The most distinctive residue of this site is a phenylalanine: a large aromatic ring in the middle of a target strand, between an isoleucine and an alanine. Polar and charged residues follow along the strand, and a nearby helix adds a histidine, a leucine and a lysine. The target is a bacterial protein, the IS110-like N-terminal domain of a transposase, an enzyme family that moves DNA segments. The binder is a nanobody, a single antibody domain that meets its target mainly through three loops, CDR1, CDR2 and CDR3.

Nothing here was measured at the bench: the structures are predictions, and each effect is judged by how a structure prediction model scores the interface.

Target sequence: MNFGPVAGIDVSKSFSDMCILSPDNQIFAQTKIYHDSTSMKHAEALLKKAADAFGSRPAVVMEATSHYHLSLFQFFSDCGYDVLVVNPLQSSSMKDFSI

Starting nanobody sequence: QVQLVESGGGLVQAGDSLRLSCAASGRTSSIIAMAWFRQAPGKEREFVAAILLIGGSTYYADSVRGRFTISKDNAKNTVNLRMNSLKSEDTAIYYCAASESFEGSGVGEPSSFDYWGQGTQVTVSS

A model of the two together, with the target as the first chain:
Amino acid sequence: MNFGPVAGIDVSKSFSDMCILSPDNQIFAQTKIYHDSTSMKHAEALLKKAADAFGSRPAVVMEATSHYHLSLFQFFSDCGYDVLVVNPLQSSSMKDFSI
Amino acid sequence: QVQLVESGGGLVQAGDSLRLSCAASGRTSSIIAMAWFRQAPGKEREFVAAILLIGGSTYYADSVRGRFTISKDNAKNTVNLRMNSLKSEDTAIYYCAASESFEGSGVGEPSSFDYWGQGTQVTVSS
């Protein structure tokens, strides 16, 4: 029963893929994050657009991948987002965003 | 750093079908979405169709929905536009476009795309 927007992040060593889903499970936005400040700020700008469009901040879901997710976790947590970290076996199909 | 090359344009008769291809090269791993736009003489560039390279979601302009189909071949880094039931108003230069991010509300805007091909002419005679 999450009726707010959701951002799923498929984390990897060199970059991550972020997809923001609307409350009705449509793709609102998608981008790559190269783990630098410019691409992270762009990703956060898309999250703000989704918050404005849907009236609530997206929940951020990412996978724990050794240590590659830590900078993303820190960044979005510092911005005030609710960040959920899942283990890699449970997140292996995050690109599908299936429930 | 991404190059897009269109092919498959030509002269056809109304009611015919035509298939356009767009080959992407260079730093293609950064690309999230690819699209087709078209520009008729004296008009502004208009959106035709787009596809997300992850997940394969597709988007169409109302004027082409049901007649055109966009598809991708990730192994070849190509995107295709199959155009059925062509009309004289489909006559245009067709451009391939690609972007490193995607916003659903901005899909129809040329400014949402980072890379552009040179275009291929499609002419539909009546």
């Amino acid at each position: 029963m999450n009726f707010g927007p959701v951002a799923g992040i498929d984390v990897s060593k060199s970059f991550s893929d972020m997809c923001i889903l609307s409350p009705d499970n449509q793709i609102f936005a998608q981008t790559k994050i190269y783990h630098d400040s410019t691409s992270m700020k762009h990703a956060e700008a898309l999250l703000k657009k989704a918050a404005d469009a849907f009236g609530s901040r997206p929940a951020v879901v990412m996978e724990a991948t050794s240590h590659y997710h830590l900078s993303l976790f820190q960044f979005f947590s510092d911005c005030g987002y609710d960040v959920l970290v899942v283990n890699p076996l449970q997140s292996s199909s995050m690109k599908d965003f299936s429930i | 750093q991404v190059q897009l090359v269109e092919s498959g344009g030509g002269l056809v008769q109304a009611g015919d079908s035509l298939r356009l291809s767009c080959a992407a090269s260079g730093r293609t791993s950064s690309i999230i979405a690819m699209a087709w736009f078209r520009q008729a003489p004296g008009k502004e560039r208009e959106f035709v169709a787009a596809i997300l390279l992850i997940g394969g979601s597709t988007y169409y302009a109302d004027s082409v929905r049901g007649r055109f189909t966009i598809s991708k071949d990730n192994a070849k880094n190509t995107v295709n536009l199959r155009m059925n039931s062509l009309k004289s108003e489909d006559t245009a230069i067709y451009y391939c476009a690609a972007s490193e991010s995607f916003e659903g509300s901005g899909v129809g805007e040329p400014s949402s795309f980072d890379y552009w091909g040179q275009g291929t002419q499609v002419t539909v005679s009546s």

Residues are numbered sequentially along each chain as shown, not by an antibody scheme. On the target, the phenylalanine is Phe28, its strand neighbours run from Gln26 to Lys32, and the helix contributes His42, Leu46 and Lys49. Asp17 lies on another strand, and Tyr34 in a loop. The starting nanobody is the first reference, and the model does not place it on the target with confidence. Each mutant is built on the reference of the moment and replaces it only if it is predicted to do better.

## Glu103Asp

This swap sits in CDR3 of the binder and shortens an acidic side chain by one carbon while keeping its negative charge. Carrying Glu103Asp, the binder forms a predicted interaction with the target that is weaker than the reference's, by a plain margin. The reference stays. Neither version has a pose reliable enough to read, so the contacts cannot explain the drop. What can be said is that the charge is unchanged and the reach is shorter.

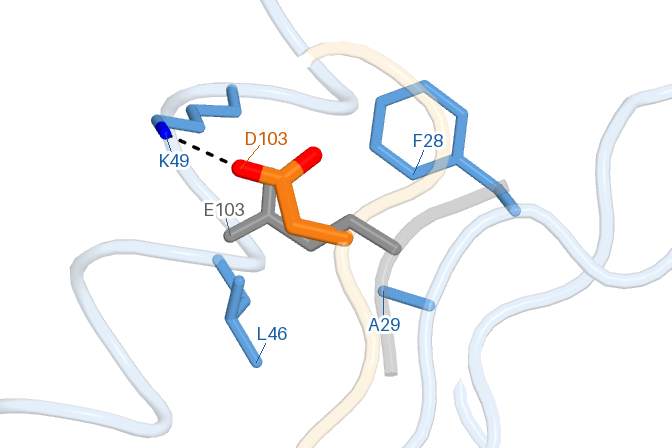
Close-up of Glu103Asp, with the old side chain in gray, the new one in orange and target residues Phe28, Ala29, Leu46 and Lys49 in blue. Each close-up shows one of several predicted models, with close polar atoms joined by dashes; a bond that most other predictions lack is treated as absent in the text.

## Ser57Asn

Here a small polar residue in CDR2 becomes a larger polar one, ending in an amide. Model output for Ser57Asn points to plainly improved binding, and this mutant becomes the new reference. It also comes with a pose that can be read, in which the binder's Asn57 rests against the target's Ile27. There is no trustworthy earlier pose to compare, so what Ser57 did before is unknown. A plausible inference is that the longer side chain covers more of Ile27 than serine could.

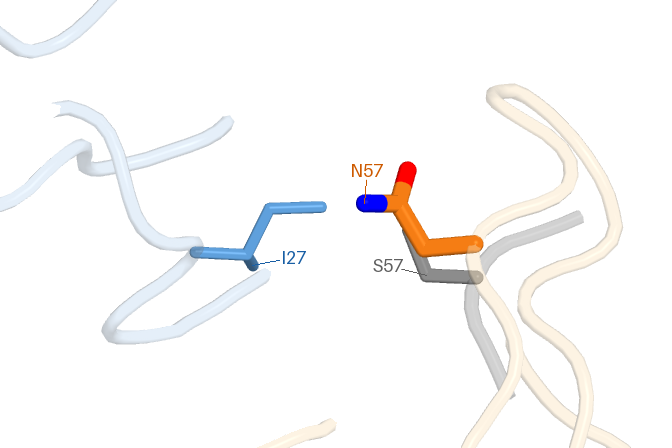
Close-up of Ser57Asn beside the target's Ile27.

## Ser30Thr + Ile31Met

Both swaps are in CDR1. Threonine adds a methyl group to serine's hydroxyl, and methionine replaces one hydrophobic chain with a more flexible one. Against the reference, Ser30Thr + Ile31Met likely ties on binding, so the reference is kept. The contacts agree: residue 30 grazes the target's Lys32 and Tyr34 before and after, and residue 31 has only a light touch on Lys32 in both versions. These positions seem to sit at the rim, where modest changes have little to act on, though a tie for the pair could also hide two small opposing effects.

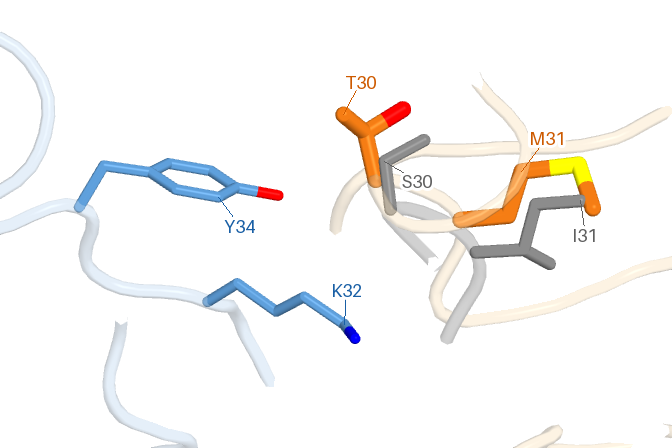
Close-up of Ser30Thr and Ile31Met near target residues Lys32 and Tyr34.

## Ile32Met + Glu103Asp

The CDR1 swap Ile32Met trades a branched hydrophobic side chain for a long, flexible one, and Glu103Asp returns alongside it in CDR3. The thing to know about this pair is that it is predicted to weaken the interaction with the target, plainly, and it is not carried forward. In the reference, Ile32 lies against the target's Gln30, Thr31 and Lys32, while Glu103 rests on Leu46 and forms a salt bridge with Lys49. The mutant has no dependable pose. Glu103Asp also did worse on the starting design, so it may account for part of the loss, but the share due to Ile32Met is not isolated.

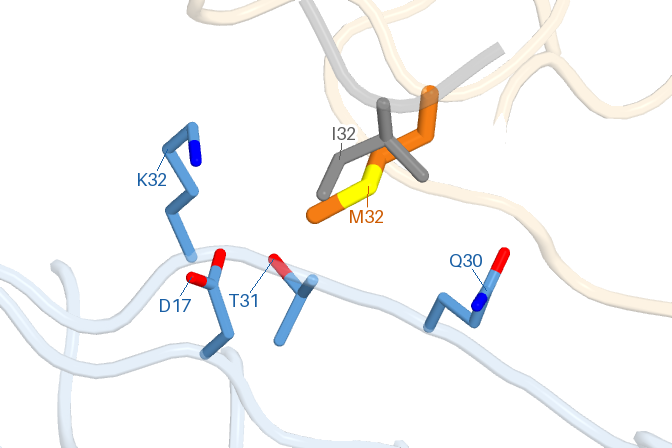
Close-up of Ile32Met near target residues Asp17, Gln30, Thr31 and Lys32.

## Ser30Gly + Phe102Tyr

Ser30Gly removes a side chain in CDR1, and Phe102Tyr adds a hydroxyl to an aromatic ring in CDR3. The double mutant should bind the target far less avidly than the reference, according to the prediction, and the reference stands. Before the change, Ser30 makes only slight contact with Lys32 and Tyr34. Phe102 does more: its ring packs against Ile27, and its backbone hydrogen-bonds with the backbone of Gln30. Afterwards no contact can be read with confidence. The loss belongs to the pair, and this mutant alone cannot divide it.

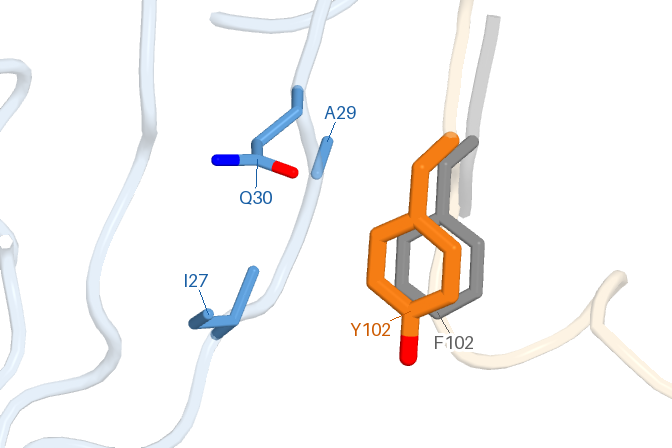
Close-up of Phe102Tyr near target residues Ile27, Ala29 and Gln30.

## Glu103Tyr

In CDR3, an acidic side chain gives way to a bulky, uncharged aromatic one. Carrying Glu103Tyr, the binder is predicted to interact with the target more weakly than the reference does, by a plain margin, so the reference remains. Glu103 makes a salt bridge with the target's Lys49 and also leans on Leu46. Tyrosine has no negative charge to offer that lysine, which probably contributes to the drop. The mutant itself has no reliable pose to show where the new ring goes.

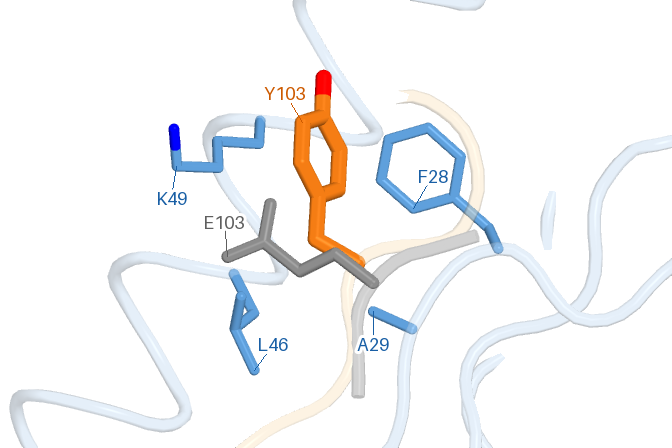
Close-up of Glu103Tyr near target residues Phe28, Ala29, Leu46 and Lys49.

## Leu52Arg

This CDR2 swap replaces a hydrophobic side chain with a long, positively charged one. Model output for Leu52Arg indicates badly impaired binding, a large predicted loss, and the reference is unchanged. In the reference, Leu52 packs against Ile27, one hydrophobic side chain on another. Arginine's charge is a poor match for that greasy contact, which likely explains much of the fall. With the mutant, the model no longer settles on a confident arrangement.

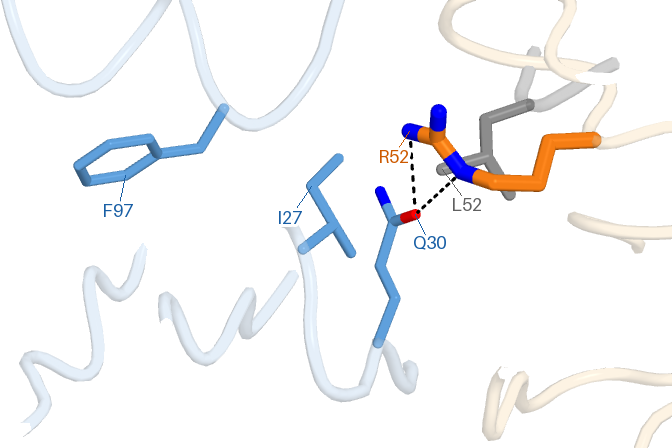
Close-up of Leu52Arg near target residues Ile27, Gln30 and Phe97.

## Ile54Trp

Also in CDR2, a medium-sized hydrophobic residue becomes the largest aromatic one. Against the reference, Ile54Trp likely loses on binding, and by a wide margin; it is set aside. Ile54 sits against the target's Asp17. Both side chains at position 54 are hydrophobic, so the clearest difference is size, and the inference is that tryptophan is too bulky for the space that isoleucine fills. That remains tentative, since the mutant gives no trustworthy pose in which to see a clash.

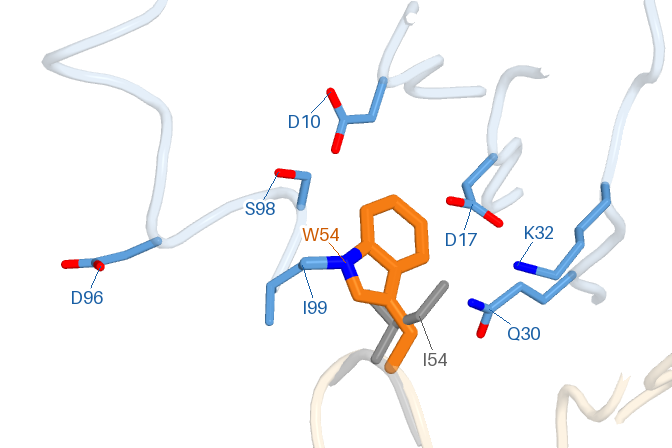
Close-up of Ile54Trp among target residues including Asp10, Asp17, Gln30 and Lys32.

## Phe102Gln

Position 102 in CDR3 now changes from an aromatic ring to a polar amide. The thing to know about Phe102Gln is that it is predicted to weaken the interaction with the target severely, and the reference holds. Phe102 packs on Ile27 and pairs backbone to backbone with Gln30. Any residue has a backbone that could in principle make the second contact, but glutamine cannot replace the hydrophobic ring in the first. That is the likely source of the loss, although the mutant's own contacts cannot be read.

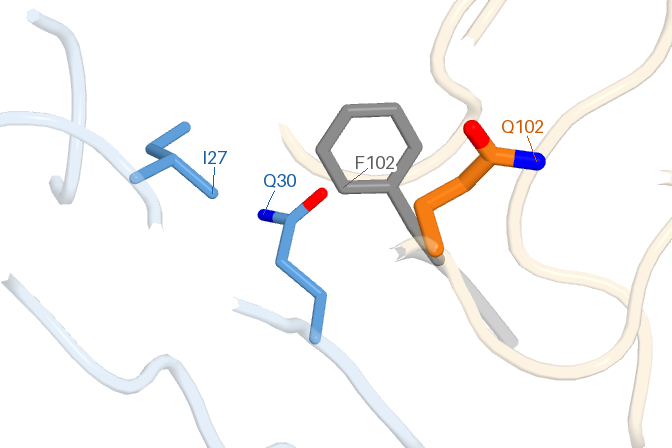
Close-up of Phe102Gln near target residues Ile27 and Gln30.

## Asn57Ser + Glu100Arg

Asn57Ser restores the starting residue in CDR2, while Glu100Arg reverses a charge in CDR3. The double mutant should bind the target less avidly than the reference, with a plain predicted loss, and it is not kept. Asn57 packs on Ile27, whereas Glu100 makes only glancing contact with Thr31 and Lys32. Asn57Ser by itself would simply recreate the starting design, already predicted to be worse than this reference, so a loss is no surprise. Whether Glu100Arg adds to it or offsets some of it is unknown, and no confident pose helps decide.

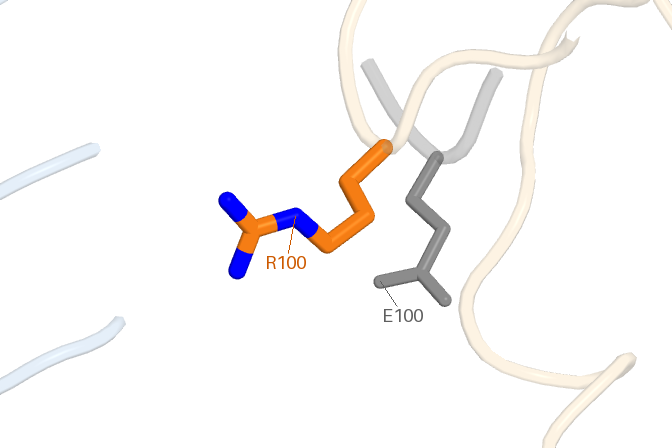
Close-up of Glu100Arg, with no target residue near enough to be drawn.

## Phe102Tyr

The tyrosine swap in CDR3 now appears without its earlier partner. Carrying Phe102Tyr alone, the binder is predicted to form a plainly weaker interaction than the reference, which stays in place. The ring is still aromatic, and the main novelty is a polar hydroxyl. Since Phe102 packs on hydrophobic Ile27, that added polarity is a reasonable suspect, though the mutant has no dependable pose. The comparison is useful: this swap is costly by itself, while the pair with Ser30Gly fell further. Ser30Gly may therefore add a cost, but it has not been seen alone.

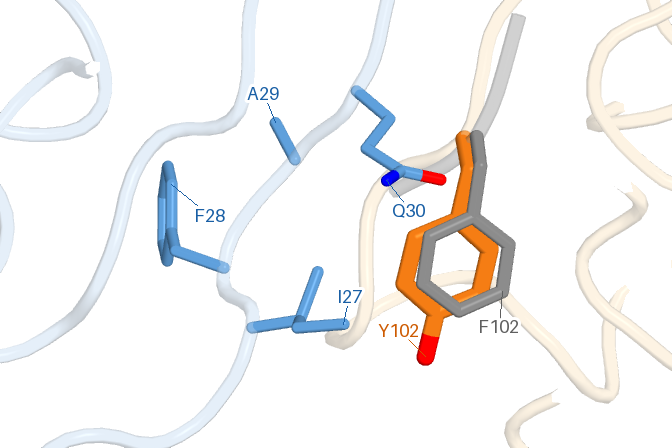
Close-up of Phe102Tyr near target residues Ile27, Phe28, Ala29 and Gln30.

## Glu100Leu + Gly104Leu

Two CDR3 positions become leucine: one loses a negative charge, and the other gains a side chain where glycine had none. Model output for Glu100Leu + Gly104Leu shows greatly improved predicted binding, and the double mutant becomes the new reference. Residue 104 keeps its backbone hydrogen bond with the backbone of Phe28, and the new leucine side chain also packs on that phenylalanine. Leu100 still only brushes Thr31 and gives up the light touch on Lys32. Nearby, Glu103 now packs along Lys49 as well. Hydrophobic cover over Phe28 is a likely contributor, but the swaps came together and neither can claim the gain.

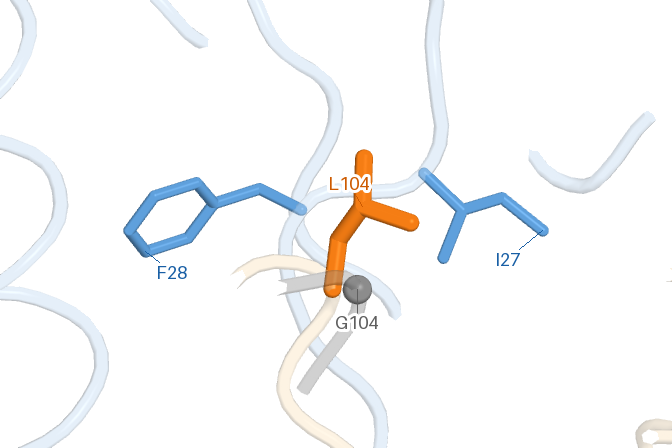
Close-up of Gly104Leu near target residues Ile27 and Phe28.

## Ser101Asp

In CDR3, a small hydroxyl-bearing residue becomes a negatively charged one. Against the reference, Ser101Asp likely loses on binding by a plain margin, so the reference does not move. The side chain of Ser101 hydrogen-bonds to the backbone of Gln30 and to His42. Asp101 keeps the bond to His42 and gains packing on Thr31, but the one to Gln30 is gone. That lost hydrogen bond is a plausible reason for the decline.

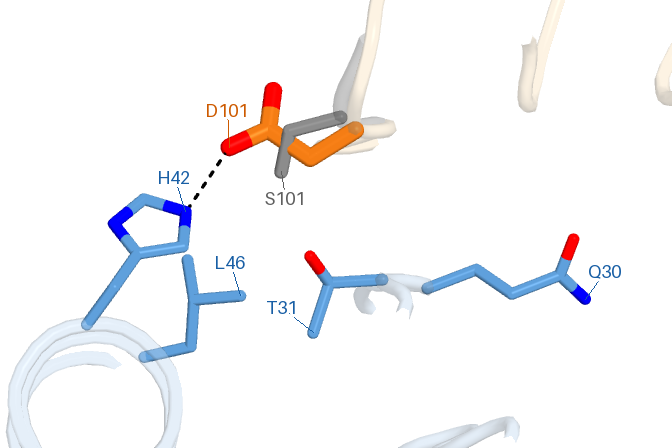
Close-up of Ser101Asp near target residues Gln30, Thr31, His42 and Leu46.

## Glu103Arg

Here the charge at position 103 in CDR3 flips from negative to positive. The thing to know about Glu103Arg is that it is predicted to weaken the interaction with the target by a large margin, and the reference is retained. Glu103 packs on Leu46 and Lys49 and forms a salt bridge with that lysine. Arginine would bring a positive charge towards another positive charge, so repulsion probably replaces attraction. The new side chain's actual position is not predicted with confidence.

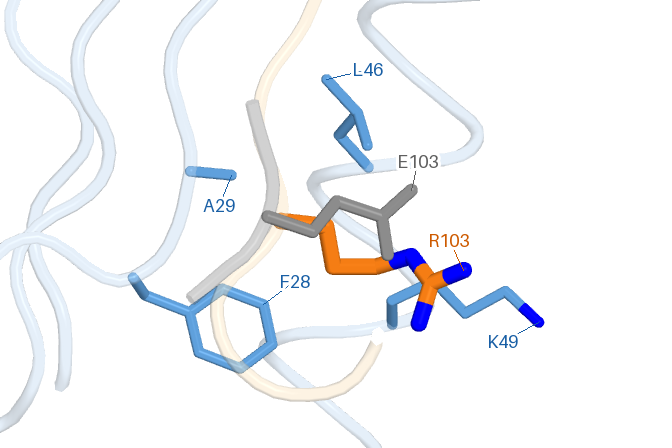
Close-up of Glu103Arg near target residues Phe28, Ala29, Leu46 and Lys49.

## Phe102Leu

This CDR3 swap keeps a hydrophobic side chain but gives up the aromatic ring. The Phe102Leu mutant should bind the target much less avidly than the reference, by the model's estimate, and goes no further. Phe102 now packs on both Ile27 and Ala29 and holds its backbone hydrogen bond with Gln30. Leucine is smaller and has no flat ring, so it probably fills this space less well. Being hydrophobic is apparently not sufficient here, though again the mutant lacks a pose that would show what is lost.

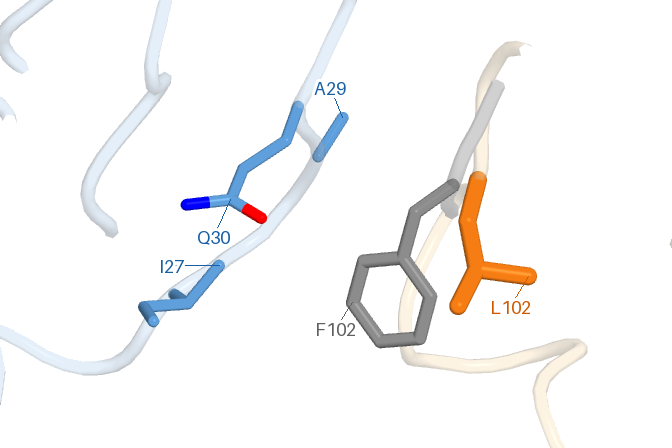
Close-up of Phe102Leu near target residues Ile27, Ala29 and Gln30.

## Asn57Leu

In CDR2, a polar amide is exchanged for a hydrophobic side chain of similar size. Carrying Asn57Leu, the binder is predicted to interact far more weakly than the reference, which is kept. The contacts give little warning of this: Leu57 packs on Ile27 just as Asn57 does, and Ser101 even gains packing on His42. They do not explain the result. The loss of polarity is the obvious chemical change, but how it does harm is not visible.

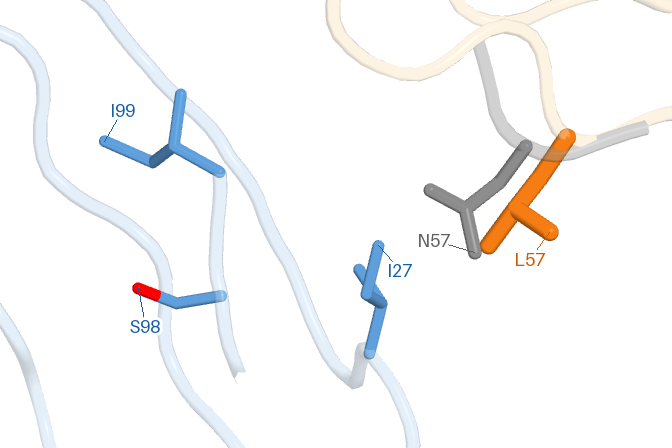
Close-up of Asn57Leu near target residues Ile27, Ser98 and Ile99.

## Ser29Arg

This CDR1 swap turns a small neutral residue into a long, positively charged one. Model output for Ser29Arg suggests plainly impaired binding, and the reference is unaltered. Residue 29 only skims the target's Lys32, both before and after, so the list of contacts does not account for the change. One modest inference is that a second positive charge near that lysine is unwelcome.

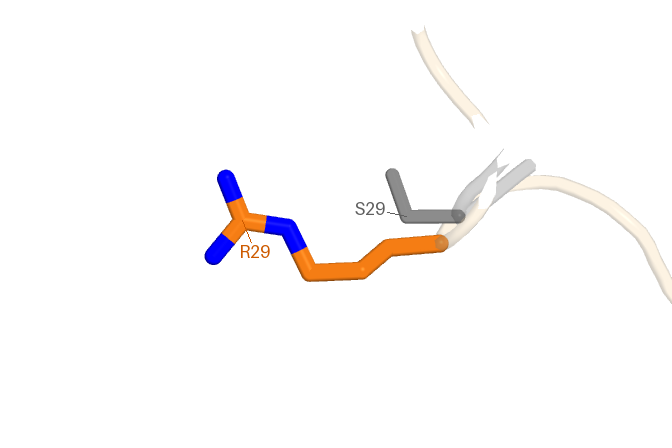
Close-up of Ser29Arg, with no target residue near enough to be drawn.

## Glu103Phe

Position 103 in CDR3 becomes a purely hydrophobic aromatic. Against the reference, Glu103Phe likely loses on binding, and heavily; the reference persists. The swap gives up the negative charge that forms the salt bridge with Lys49, and phenylalanine has nothing to replace it. Glu103 also packs on Leu46 and Lys49, but a greasy ring evidently does not compensate in the model, which offers no confident pose for the mutant.

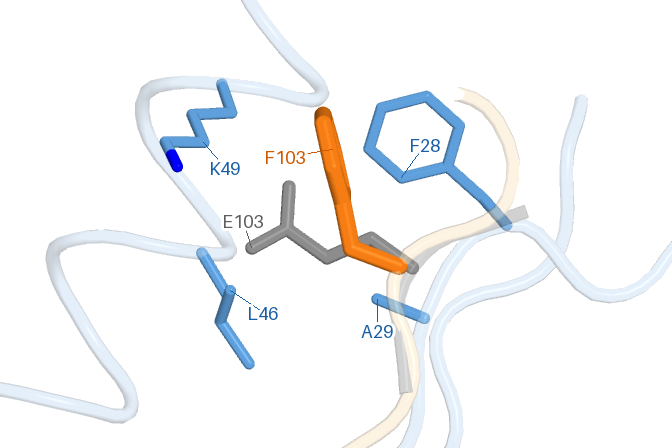
Close-up of Glu103Phe near target residues Phe28, Ala29, Leu46 and Lys49.

## Ser101Thr

In CDR3, threonine keeps serine's hydroxyl and adds a methyl group. The thing to know about Ser101Thr is that it is predicted to strengthen the interaction with the target, by a plain margin, and it becomes the new reference. Ser101 had hydrogen bonds to the backbone of Gln30 and to His42. Thr101 exchanges these for one to Thr31, while packing on Thr31, His42 and Leu46. Glu103 no longer packs on Lys49, though their salt bridge remains. The extra methyl's packing probably outweighs what is given up.

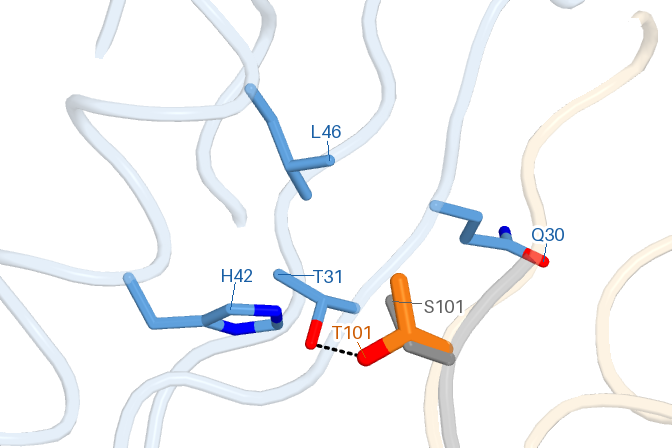
Close-up of Ser101Thr near target residues Gln30, Thr31, His42 and Leu46.

## The overall best

The Ser101Thr mutant is the best design overall. It differs from the start by Ser57Asn, Glu100Leu, Ser101Thr and Gly104Leu, and is predicted to bind far better, with moderate confidence in its interface. Whether it binds in reality is unknown.

Final nanobody sequence: QVQLVESGGGLVQAGDSLRLSCAASGRTSSIIAMAWFRQAPGKEREFVAAILLIGGNTYYADSVRGRFTISKDNAKNTVNLRMNSLKSEDTAIYYCAASLTFELSGVGEPSSFDYWGQGTQVTVSS

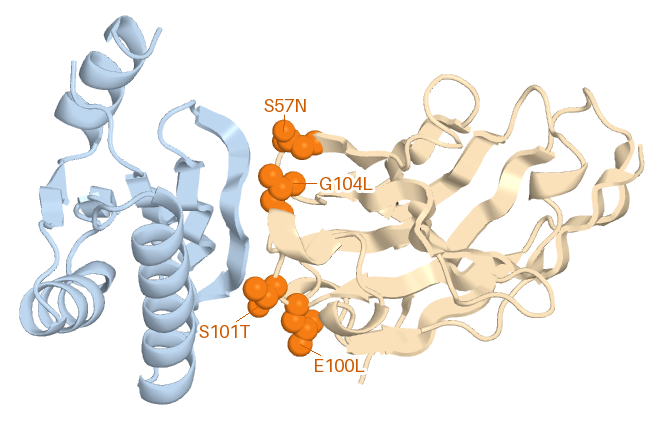
The whole predicted complex, with the target in pale blue, the binder in pale orange and the side chains that differ from the start as orange spheres.

## What this target wants from a binder

The predictions favor a CDR3 that runs along the target strand from Ile27 to Thr31 and reaches the helix beside it. At position 102 they favor phenylalanine: a polar amide, a smaller hydrophobic residue and even tyrosine all fare worse against Ile27 and its neighbours. At position 103 they favor glutamate, whose negative charge meets Lys49. Neutral aromatics and a positive charge do worse, and so does aspartate on the starting design, which hints that length matters along with charge.

At position 101 a small hydroxyl-bearing residue suits the spot between Thr31, His42 and Leu46, with threonine ahead of serine and aspartate behind. Leucine at 104 gives Phe28 a hydrophobic partner, but its benefit is known only together with leucine at 100.

In CDR2, the predictions favor asparagine at 57 over both serine and leucine, even though leucine reaches the same Ile27. They also favor keeping Leu52 against Ile27 and Ile54 against Asp17, avoiding a charge at the first and tryptophan's bulk at the second.

CDR1 is less settled. Ile32 covers Gln30, Thr31 and Lys32, but its only replacement came with another swap. Positions 30 and 31 tolerate a conservative pair of changes, while arginine at 29, close to Lys32, is best avoided. The broad lesson is to match each patch in kind: hydrophobic side chains over Ile27 and Phe28, a negative charge for Lys49, and no added positive charge near the target's lysines.